The target was a barstar (barnase inhibitor) domain-containing protein from an Elusimicrobiota bacterium, and the binder was a nanobody. The site combined strands and helices, offering a hydrophobic patch alongside several charged side chains. All structures and binding effects described here were computed, and none was measured.

Target sequence: MIFIMNDNFLATPLPPDIADMTVFEAAAISASARRAGFAVFELDGAGMKAKPALMEHIARSLAFPGDFGENWDALIDYLGDMANFHKNNKILILIGAAAEIAGSDPALYSELRNVCGLACNNAREWSKGAVILKFIFIS

Starting nanobody: QVQLVESGGGLVQAGGSLRLSCAASGSLSKYALAGWYRQAPGKQRELVAAIYSGGTTYYADSVKGRFTLSRDNAKNTVYLQMNSLKPEDTAVYYCNVQGALEYWGQGTQVTVSS

Modelled complex:
């Protein structure tokens, strides 16, 4: 056992859906997630400091299907459907250098966090609790 | 897929320096995070230093101020400059990159004699 939070956070589709942690804490959780069969995705917040760049970085890094509309409603839907895209019911998304987003555009950062939460709720509800979708923002 | 090849390890006296290189066979721009881990005999592998593609770096407390990590995306290479080496830095050092997939190098031995 490495972290108590790791056992709770990753083990359930229920909230909390989002955690904030250091890269060292995230490295341990990421390793545990991969051992538990999670698809784990690393993103770089430095590439997400404006809305168009954010949409492009996320779509590319998470391998979204090619008809992604690059708007918030589409992002909620695509993030909520990650388990189908990747044929894996356990998804962990790490947003590194998240302070770069918050420092550049606090409103964009707040909206991104809201979108992530809505996506996790959708993934949980659409799958009747079978999908675990989690986000870690790394500072 | 990418292959990672570490180089620059070896035997050095305490207080000395080494520079580790990790050359990738393909573009590092696909991987948001690159870093170095180390594993000493009988211990778990631990993260030593990490760098995001945008340049943000992180260091374990045990190496902060002595090690410097850099990333050259044009050369597809990650470097770890290790100064003021101590016997407790003795380990196999592994290069790692992470994005949608994770890859590891084969490891390079660093041995610091007292």
């Amino acid at each position: 056992m490495i972290f108590i939070m790791n056992d709770n956070f990753l083990a359930t589709p229920l909230p909390p859906d989002i955690a904030d942690m250091t890269v060292f804490e995230a490295a341990a959780i990421s390793a545990s997630a991969r051992r538990a069969g999670f698809a784990v995705f690393e993103l770089d917040g430095a590439g997400m400091k404006a809305k168009p760049a954010l949409m492009e970085h996320i779509a590319r890094s998470l391998a979204f299907p090619g008809d992604f509309g690059e708007n918030w409603d589409a992002l909620i839907d695509y993030l909520g459907d990650m388990a189908n895209f990747h044929k894996n019911n356990k998804i962990l998304i790490l947003i590194g250098a998240a302070a770069e987003i918050a420092g550049s555009d606090p409103a964009l950062y707040s909206e991104l966090r809201n979108v992530c939460g809505l996506a996790c709720n959708n993934a949980r509800e659409w799958s009747k609790g079978a999908v675990i979708l989690k986000f870690i923002f790394i500072s | 897929q990418v292959q990672l090849v570490e180089s620059g390890g070896g035997l050095v006296q305490a207080g000395g320096s080494l520079r580790l290189s990790c050359a990738a066979s393909g573009s590092l721009s696909k991987y948001a995070l690159a870093g170095w881990y180390r594993q000493a005999p009988g211990k778990q592998r631990e993260l030593v230093a990490a760098i995001y593609s945008g340049g943000t770096t992180y260091y374990a407390d045990s190496v902060k101020g002595r090690f410097t990590l850099s990333r050259d995306n044009a050369k597809n290479t990650v470097y770890l400059q290790m100064n003021s080496l101590k016997p407790e830095d003795t380990a196999v050092y592994y290069c790692n990159v992470q994005g949608a997939l994770e890859y590891w190098g084969q490891g390079t031995q660093v041995t610091v004699s007292s």

Residues were numbered sequentially along each chain, without an antibody scheme. In the starting model, all three of the nanobody's binding loops (CDR1, CDR2 and CDR3) met the target strand running from Phe41 to Asp44. The target's helices supplied the hydrophobic pair Val23 and Phe24, as well as the charged Arg34 and Glu100. Each variant carried a single change to the running best and was compared with it.

T57A, in CDR2, was predicted to be advantageous and was carried forward. Neither threonine nor alanine kept a steady contact with the target, although the binder's framework residue Leu47 gained packing against target Ala27. The benefit was presumably indirect, since the contacts did not explain how it arose.

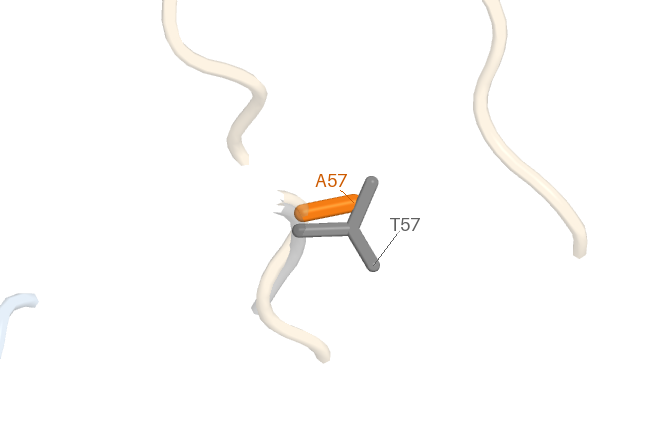
T57A, with no target residue near enough to draw; close-ups show the old side chain in gray, the new in orange and target residues in blue. Each close-up shows one of several predicted models, with close polar atoms joined by dashes; a bond that most other predictions lack is treated as absent in the text.

The neighbouring change T56R was predicted to be advantageous, giving a new running best. The threonine had rested against target Ala97 and hydrogen-bonded to Glu100, whereas arginine lay against Glu100 and formed a salt bridge with it. Elsewhere, binder Tyr58 gained a hydrogen bond to the backbone of target Ser139, and binder Leu47 lost a contact with target Val23. Pairing a long, positive side chain with the acidic glutamate probably supplied the gain.

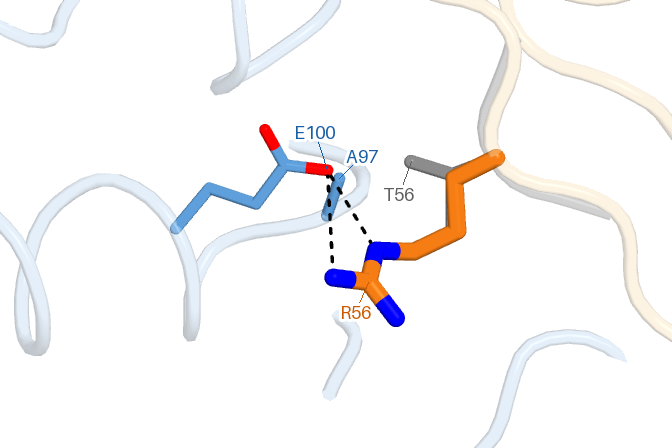
T56R with target Ala97 and Glu100.

Y58D, also in CDR2, was predicted to be severely damaging. The tyrosine had covered target Val23, Phe24 and Ser139 and bonded to the Ser139 backbone; with aspartate, the complex could not be modelled reliably. A short, charged side chain was probably a poor substitute for an aromatic ring on this hydrophobic patch.

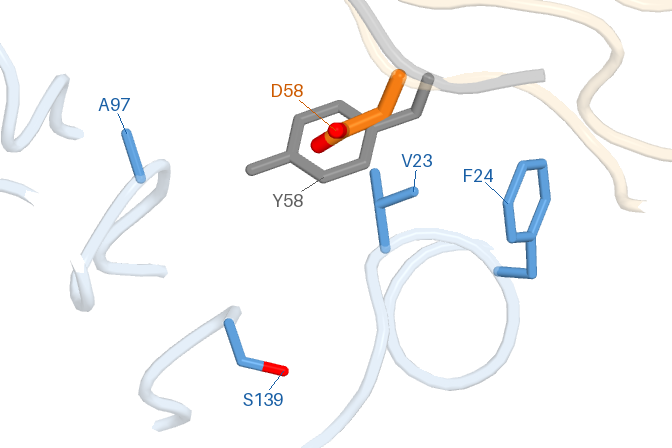
Y58D with target Val23, Phe24, Ala97 and Ser139.

In CDR1, L33F was predicted to be strongly damaging. Leucine had leaned against target Glu42, and the variant had no dependable binding arrangement. Both side chains are hydrophobic, which suggested that the size or rigidity of the ring was the difficulty.

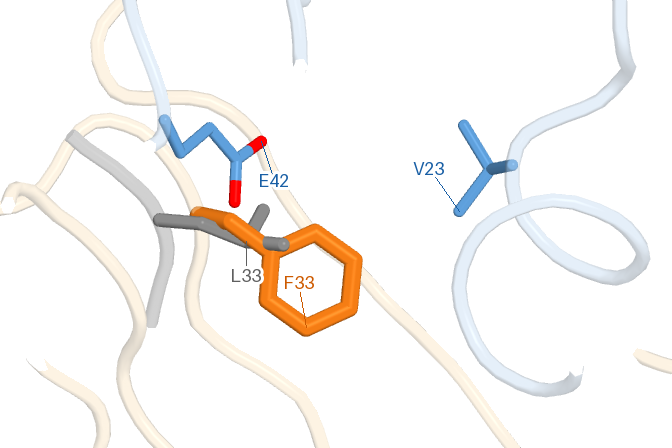
L33F beside target Val23 and Glu42.

The prediction for A32L, in the same loop, was highly damaging. Alanine had sat against Glu42, Leu43 and Asp44 of the target strand, and with leucine the nanobody's placement became uncertain. So close an approach may have left room for little more than a methyl group.

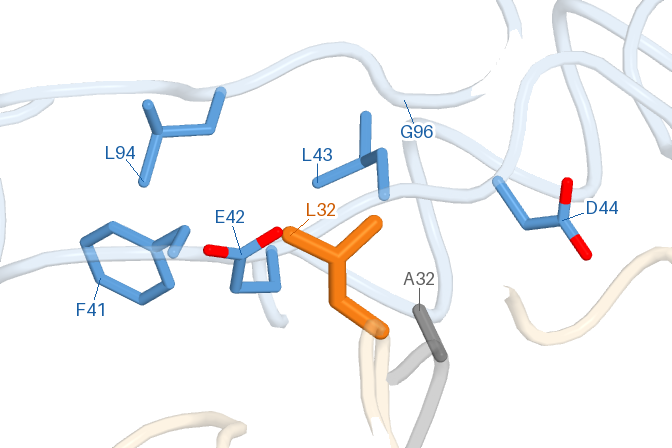
A32L overlaid on the earlier design's pose, with target residues including Glu42, Leu43 and Asp44.

A100F, in CDR3, was predicted to be very damaging. Phenylalanine kept the alanine's contact with target Phe41 and also reached target His86. These contacts did not account for the loss, but they showed that touching more of the target need not improve a design.

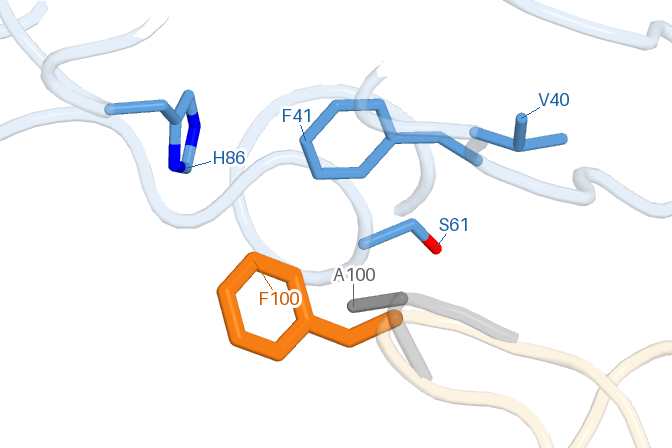
A100F with target Val40, Phe41, Ser61 and His86.

Q98S, also in CDR3, was predicted to be strongly advantageous and joined T57A+T56R in the running best. Glutamine had hydrogen-bonded to target Arg34 while only resting against Glu42. Serine gave up those contacts for a hydrogen bond to Glu42, and binder Leu47 regained its packing against target Val23. The short side chain may have placed its hydroxyl well for the carboxylate while allowing the surfaces to settle together.

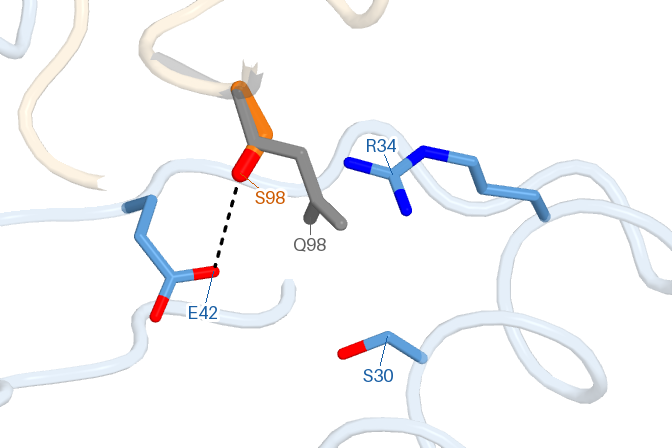
Q98S with target Ser30, Arg34 and Glu42.

In CDR2, Y52H was predicted to be severely damaging. In the running best, this tyrosine hydrogen-bonded to target Glu42 and lay across Asp44 and Gly96. Histidine yielded no trustworthy complex, perhaps because its smaller ring could not both cover that surface and reach the glutamate.

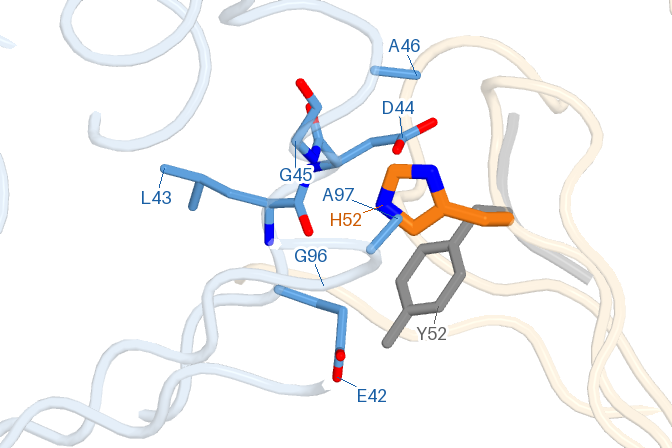
Y52H overlaid on the earlier design's pose, with target residues including Glu42, Asp44 and Gly96.

A strongly damaging effect was predicted for G99T in CDR3. The glycine had made a main-chain hydrogen bond with the backbone of target Glu42, and the threonine variant could not be placed with confidence. A branched side chain probably crowded this approach or disfavoured a loop shape available to glycine.

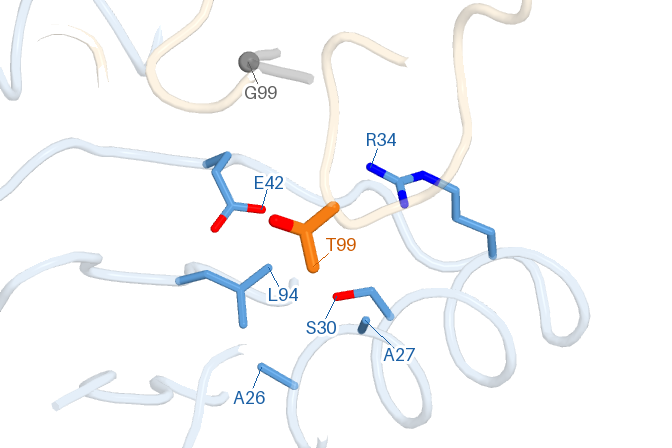
G99T overlaid on the earlier design's pose, with target residues including Ser30, Arg34 and Glu42.

R56Y, in CDR2, was predicted to be highly damaging. It removed the arginine's packing and salt bridge with target Glu100, and no reliable complex emerged. As both threonine and tyrosine fared worse than arginine, positive charge with flexible reach seemed more useful here than a hydroxyl or bulk alone.

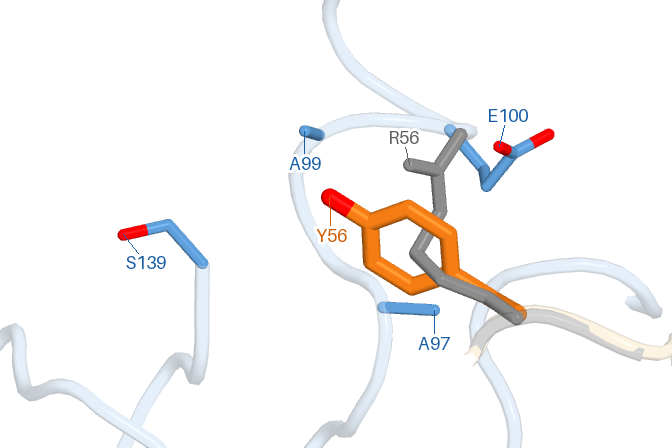
R56Y with target Ala97, Ala99, Glu100 and Ser139.

Y52S was predicted to be very damaging, and the binding geometry was left unresolved. Serine retained a hydroxyl at this CDR2 position, but was probably too short to reproduce the tyrosine's bond to target Glu42 or its coverage of Asp44 and Gly96.

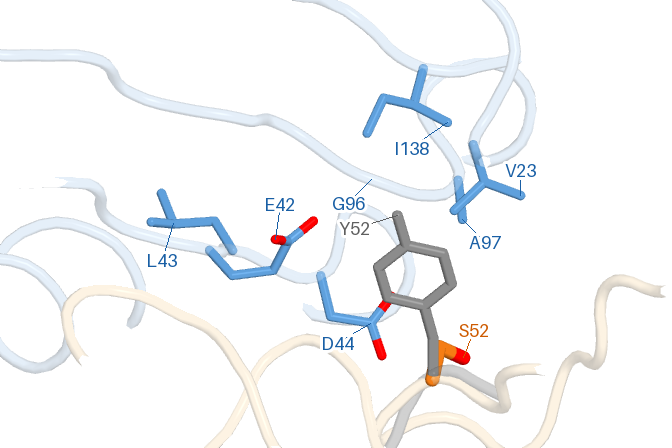
Y52S overlaid on the earlier design's pose, near target Glu42, Asp44 and Gly96.

In CDR3, E102M was predicted to be damaging. Methionine still lay against target Arg34 but could not keep the glutamate's salt bridge. Binder Ser98 gained a hydrogen bond to that arginine, while binder Leu47 lost contact with target Ala27. The new bond apparently did not make up for the losses, pointing to a role for the negative charge.

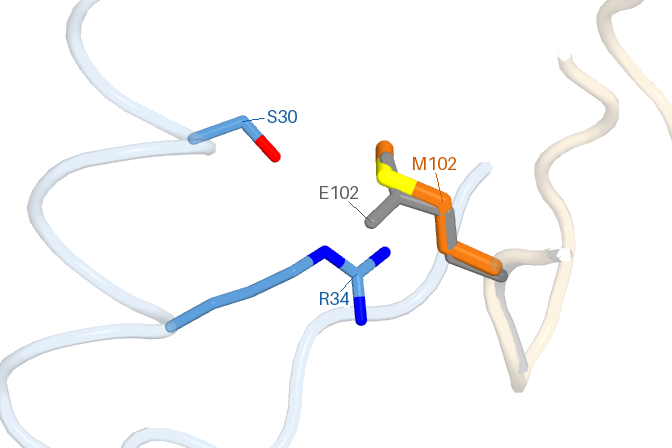
E102M with target Ser30 and Arg34.

Y52I, in CDR2, was predicted to be strongly damaging and gave no convincing model of the complex. Isoleucine offered neither the hydroxyl that had bonded to target Glu42 nor a flat ring to lay over Asp44 and Gly96, so hydrophobicity alone appeared insufficient.

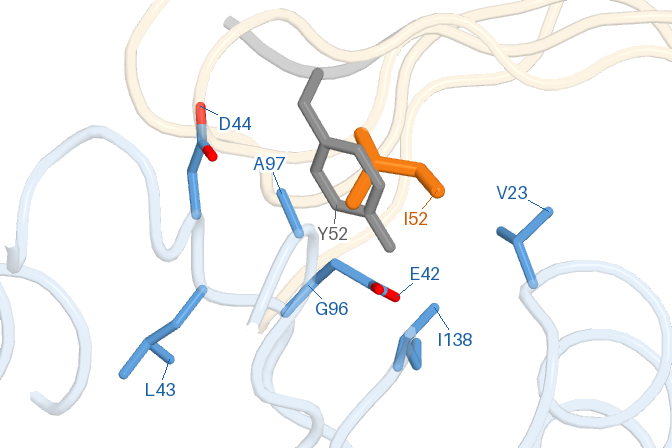
Y52I overlaid on the earlier design's pose, with target residues including Glu42, Leu43, Asp44 and Gly96.

At the same position, Y52R was predicted to be severely damaging. Although the tyrosine's partners included the target's acidic Glu42 and Asp44, arginine produced no well-defined complex. Together with histidine, serine and isoleucine, it suggested that complementary charge could not replace the shape and hydroxyl placement of tyrosine.

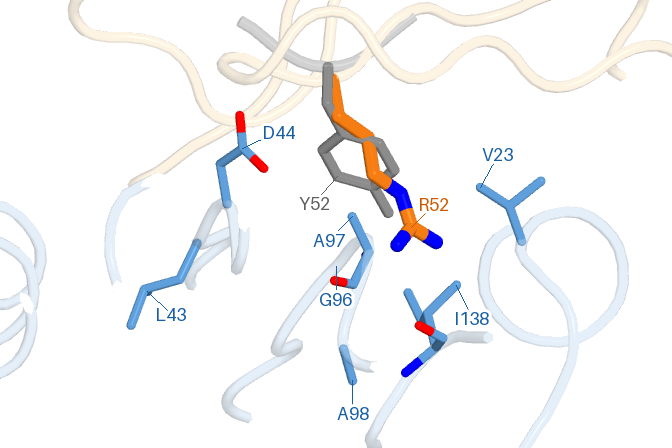
Y52R overlaid on the earlier design's pose, with target residues including Leu43, Asp44 and Gly96.

For S53V, in CDR2, the predicted effect was highly damaging. Serine had hydrogen-bonded to target Asp44 through both its backbone and its side chain, and the valine variant had no secure placement. Putting a branched hydrocarbon in place of the hydroxyl probably deprived the carboxylate of a polar partner.

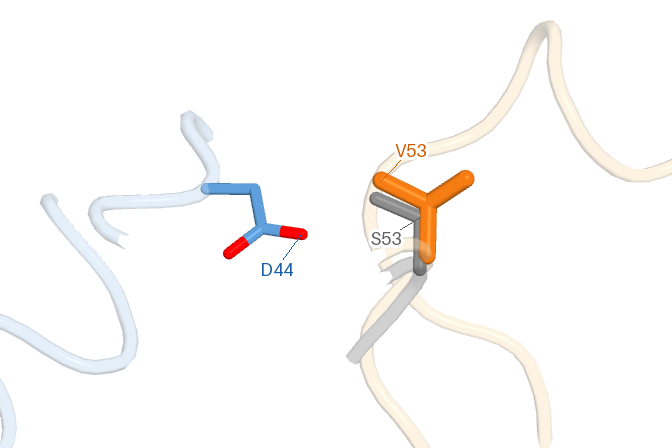
S53V beside target Asp44.

Y58D, now made in the background containing Q98S, was again predicted to be severely damaging. This time aspartate remained against target Val23 and Phe24, but lost the tyrosine's contacts with Ser139. Binder Arg56 left target Glu100 to bond with the Ser139 backbone, and binder Tyr52 gained contact with target Ala97. Replacing the ring thus seemed both to mismatch the hydrophobic patch and to disturb a nearby salt bridge.

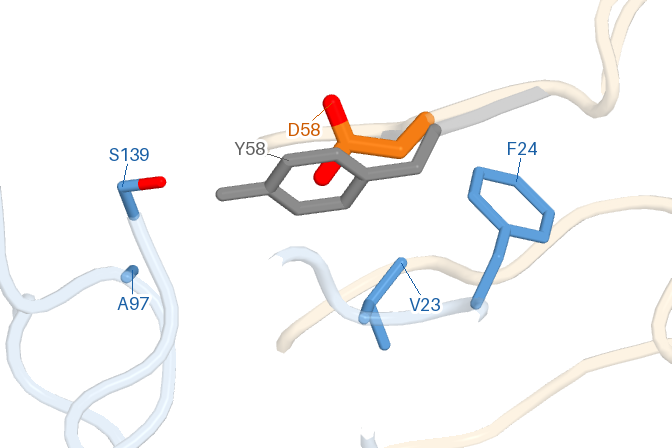
Y58D among target Val23, Phe24, Ala97 and Ser139.

A50L, in CDR2, was predicted to be very damaging. Alanine had only grazed target Val23, and with leucine no arrangement could be assigned confidently. That light contact apparently did not signal a cavity large enough for leucine.

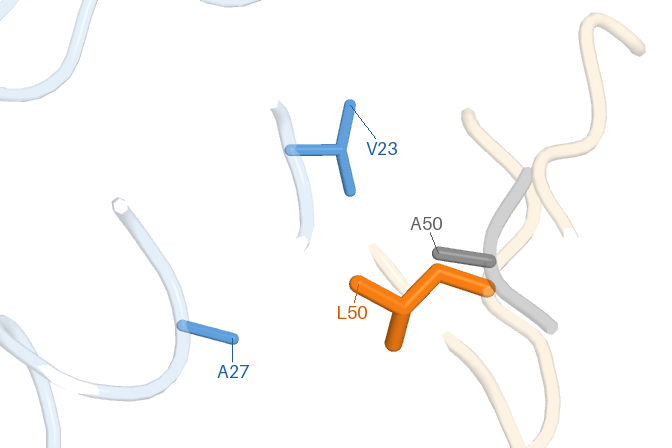
A50L with target Val23 and Ala27.

The best design overall was T56R+T57A+Q98S. Relative to the starting nanobody, this combination was predicted to be strongly advantageous, and its interface was modelled with confidence.

Final nanobody: QVQLVESGGGLVQAGGSLRLSCAASGSLSKYALAGWYRQAPGKQRELVAAIYSGGRAYYADSVKGRFTLSRDNAKNTVYLQMNSLKPEDTAVYYCNVSGALEYWGQGTQVTVSS

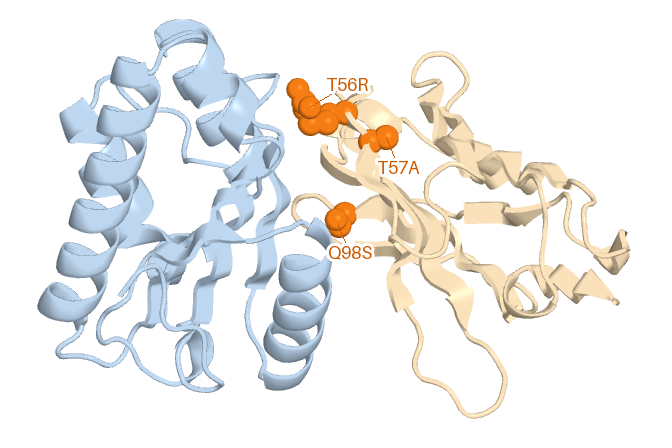
The whole final complex, with the target pale blue, the binder pale orange and the side chains changed by T56R+T57A+Q98S as orange spheres.

Against this target, the predictions favoured a close, hydrogen-bonded fit to the acidic strand. Target Glu42 was best met by binder Tyr52, a small hydroxyl at position 98 and the backbone of Gly99, and target Asp44 by binder Ser53 and the backbone of Gly54. Around these, they favoured opposite charges, with binder Arg56 facing target Glu100 and binder Glu102 facing target Arg34. The target's Val23 and Phe24 patch was covered by the binder's aromatic Tyr58, supported by framework Leu47 and Ala60, while alanine was preferred to threonine at binder position 57 despite making no steady contact. The changes to avoid in the binder were added bulk at Ala32, Leu33, Ala50, Gly99 or Ala100, replacement of Tyr52 or Tyr58, loss of the Ser53 hydroxyl and removal of either salt bridge.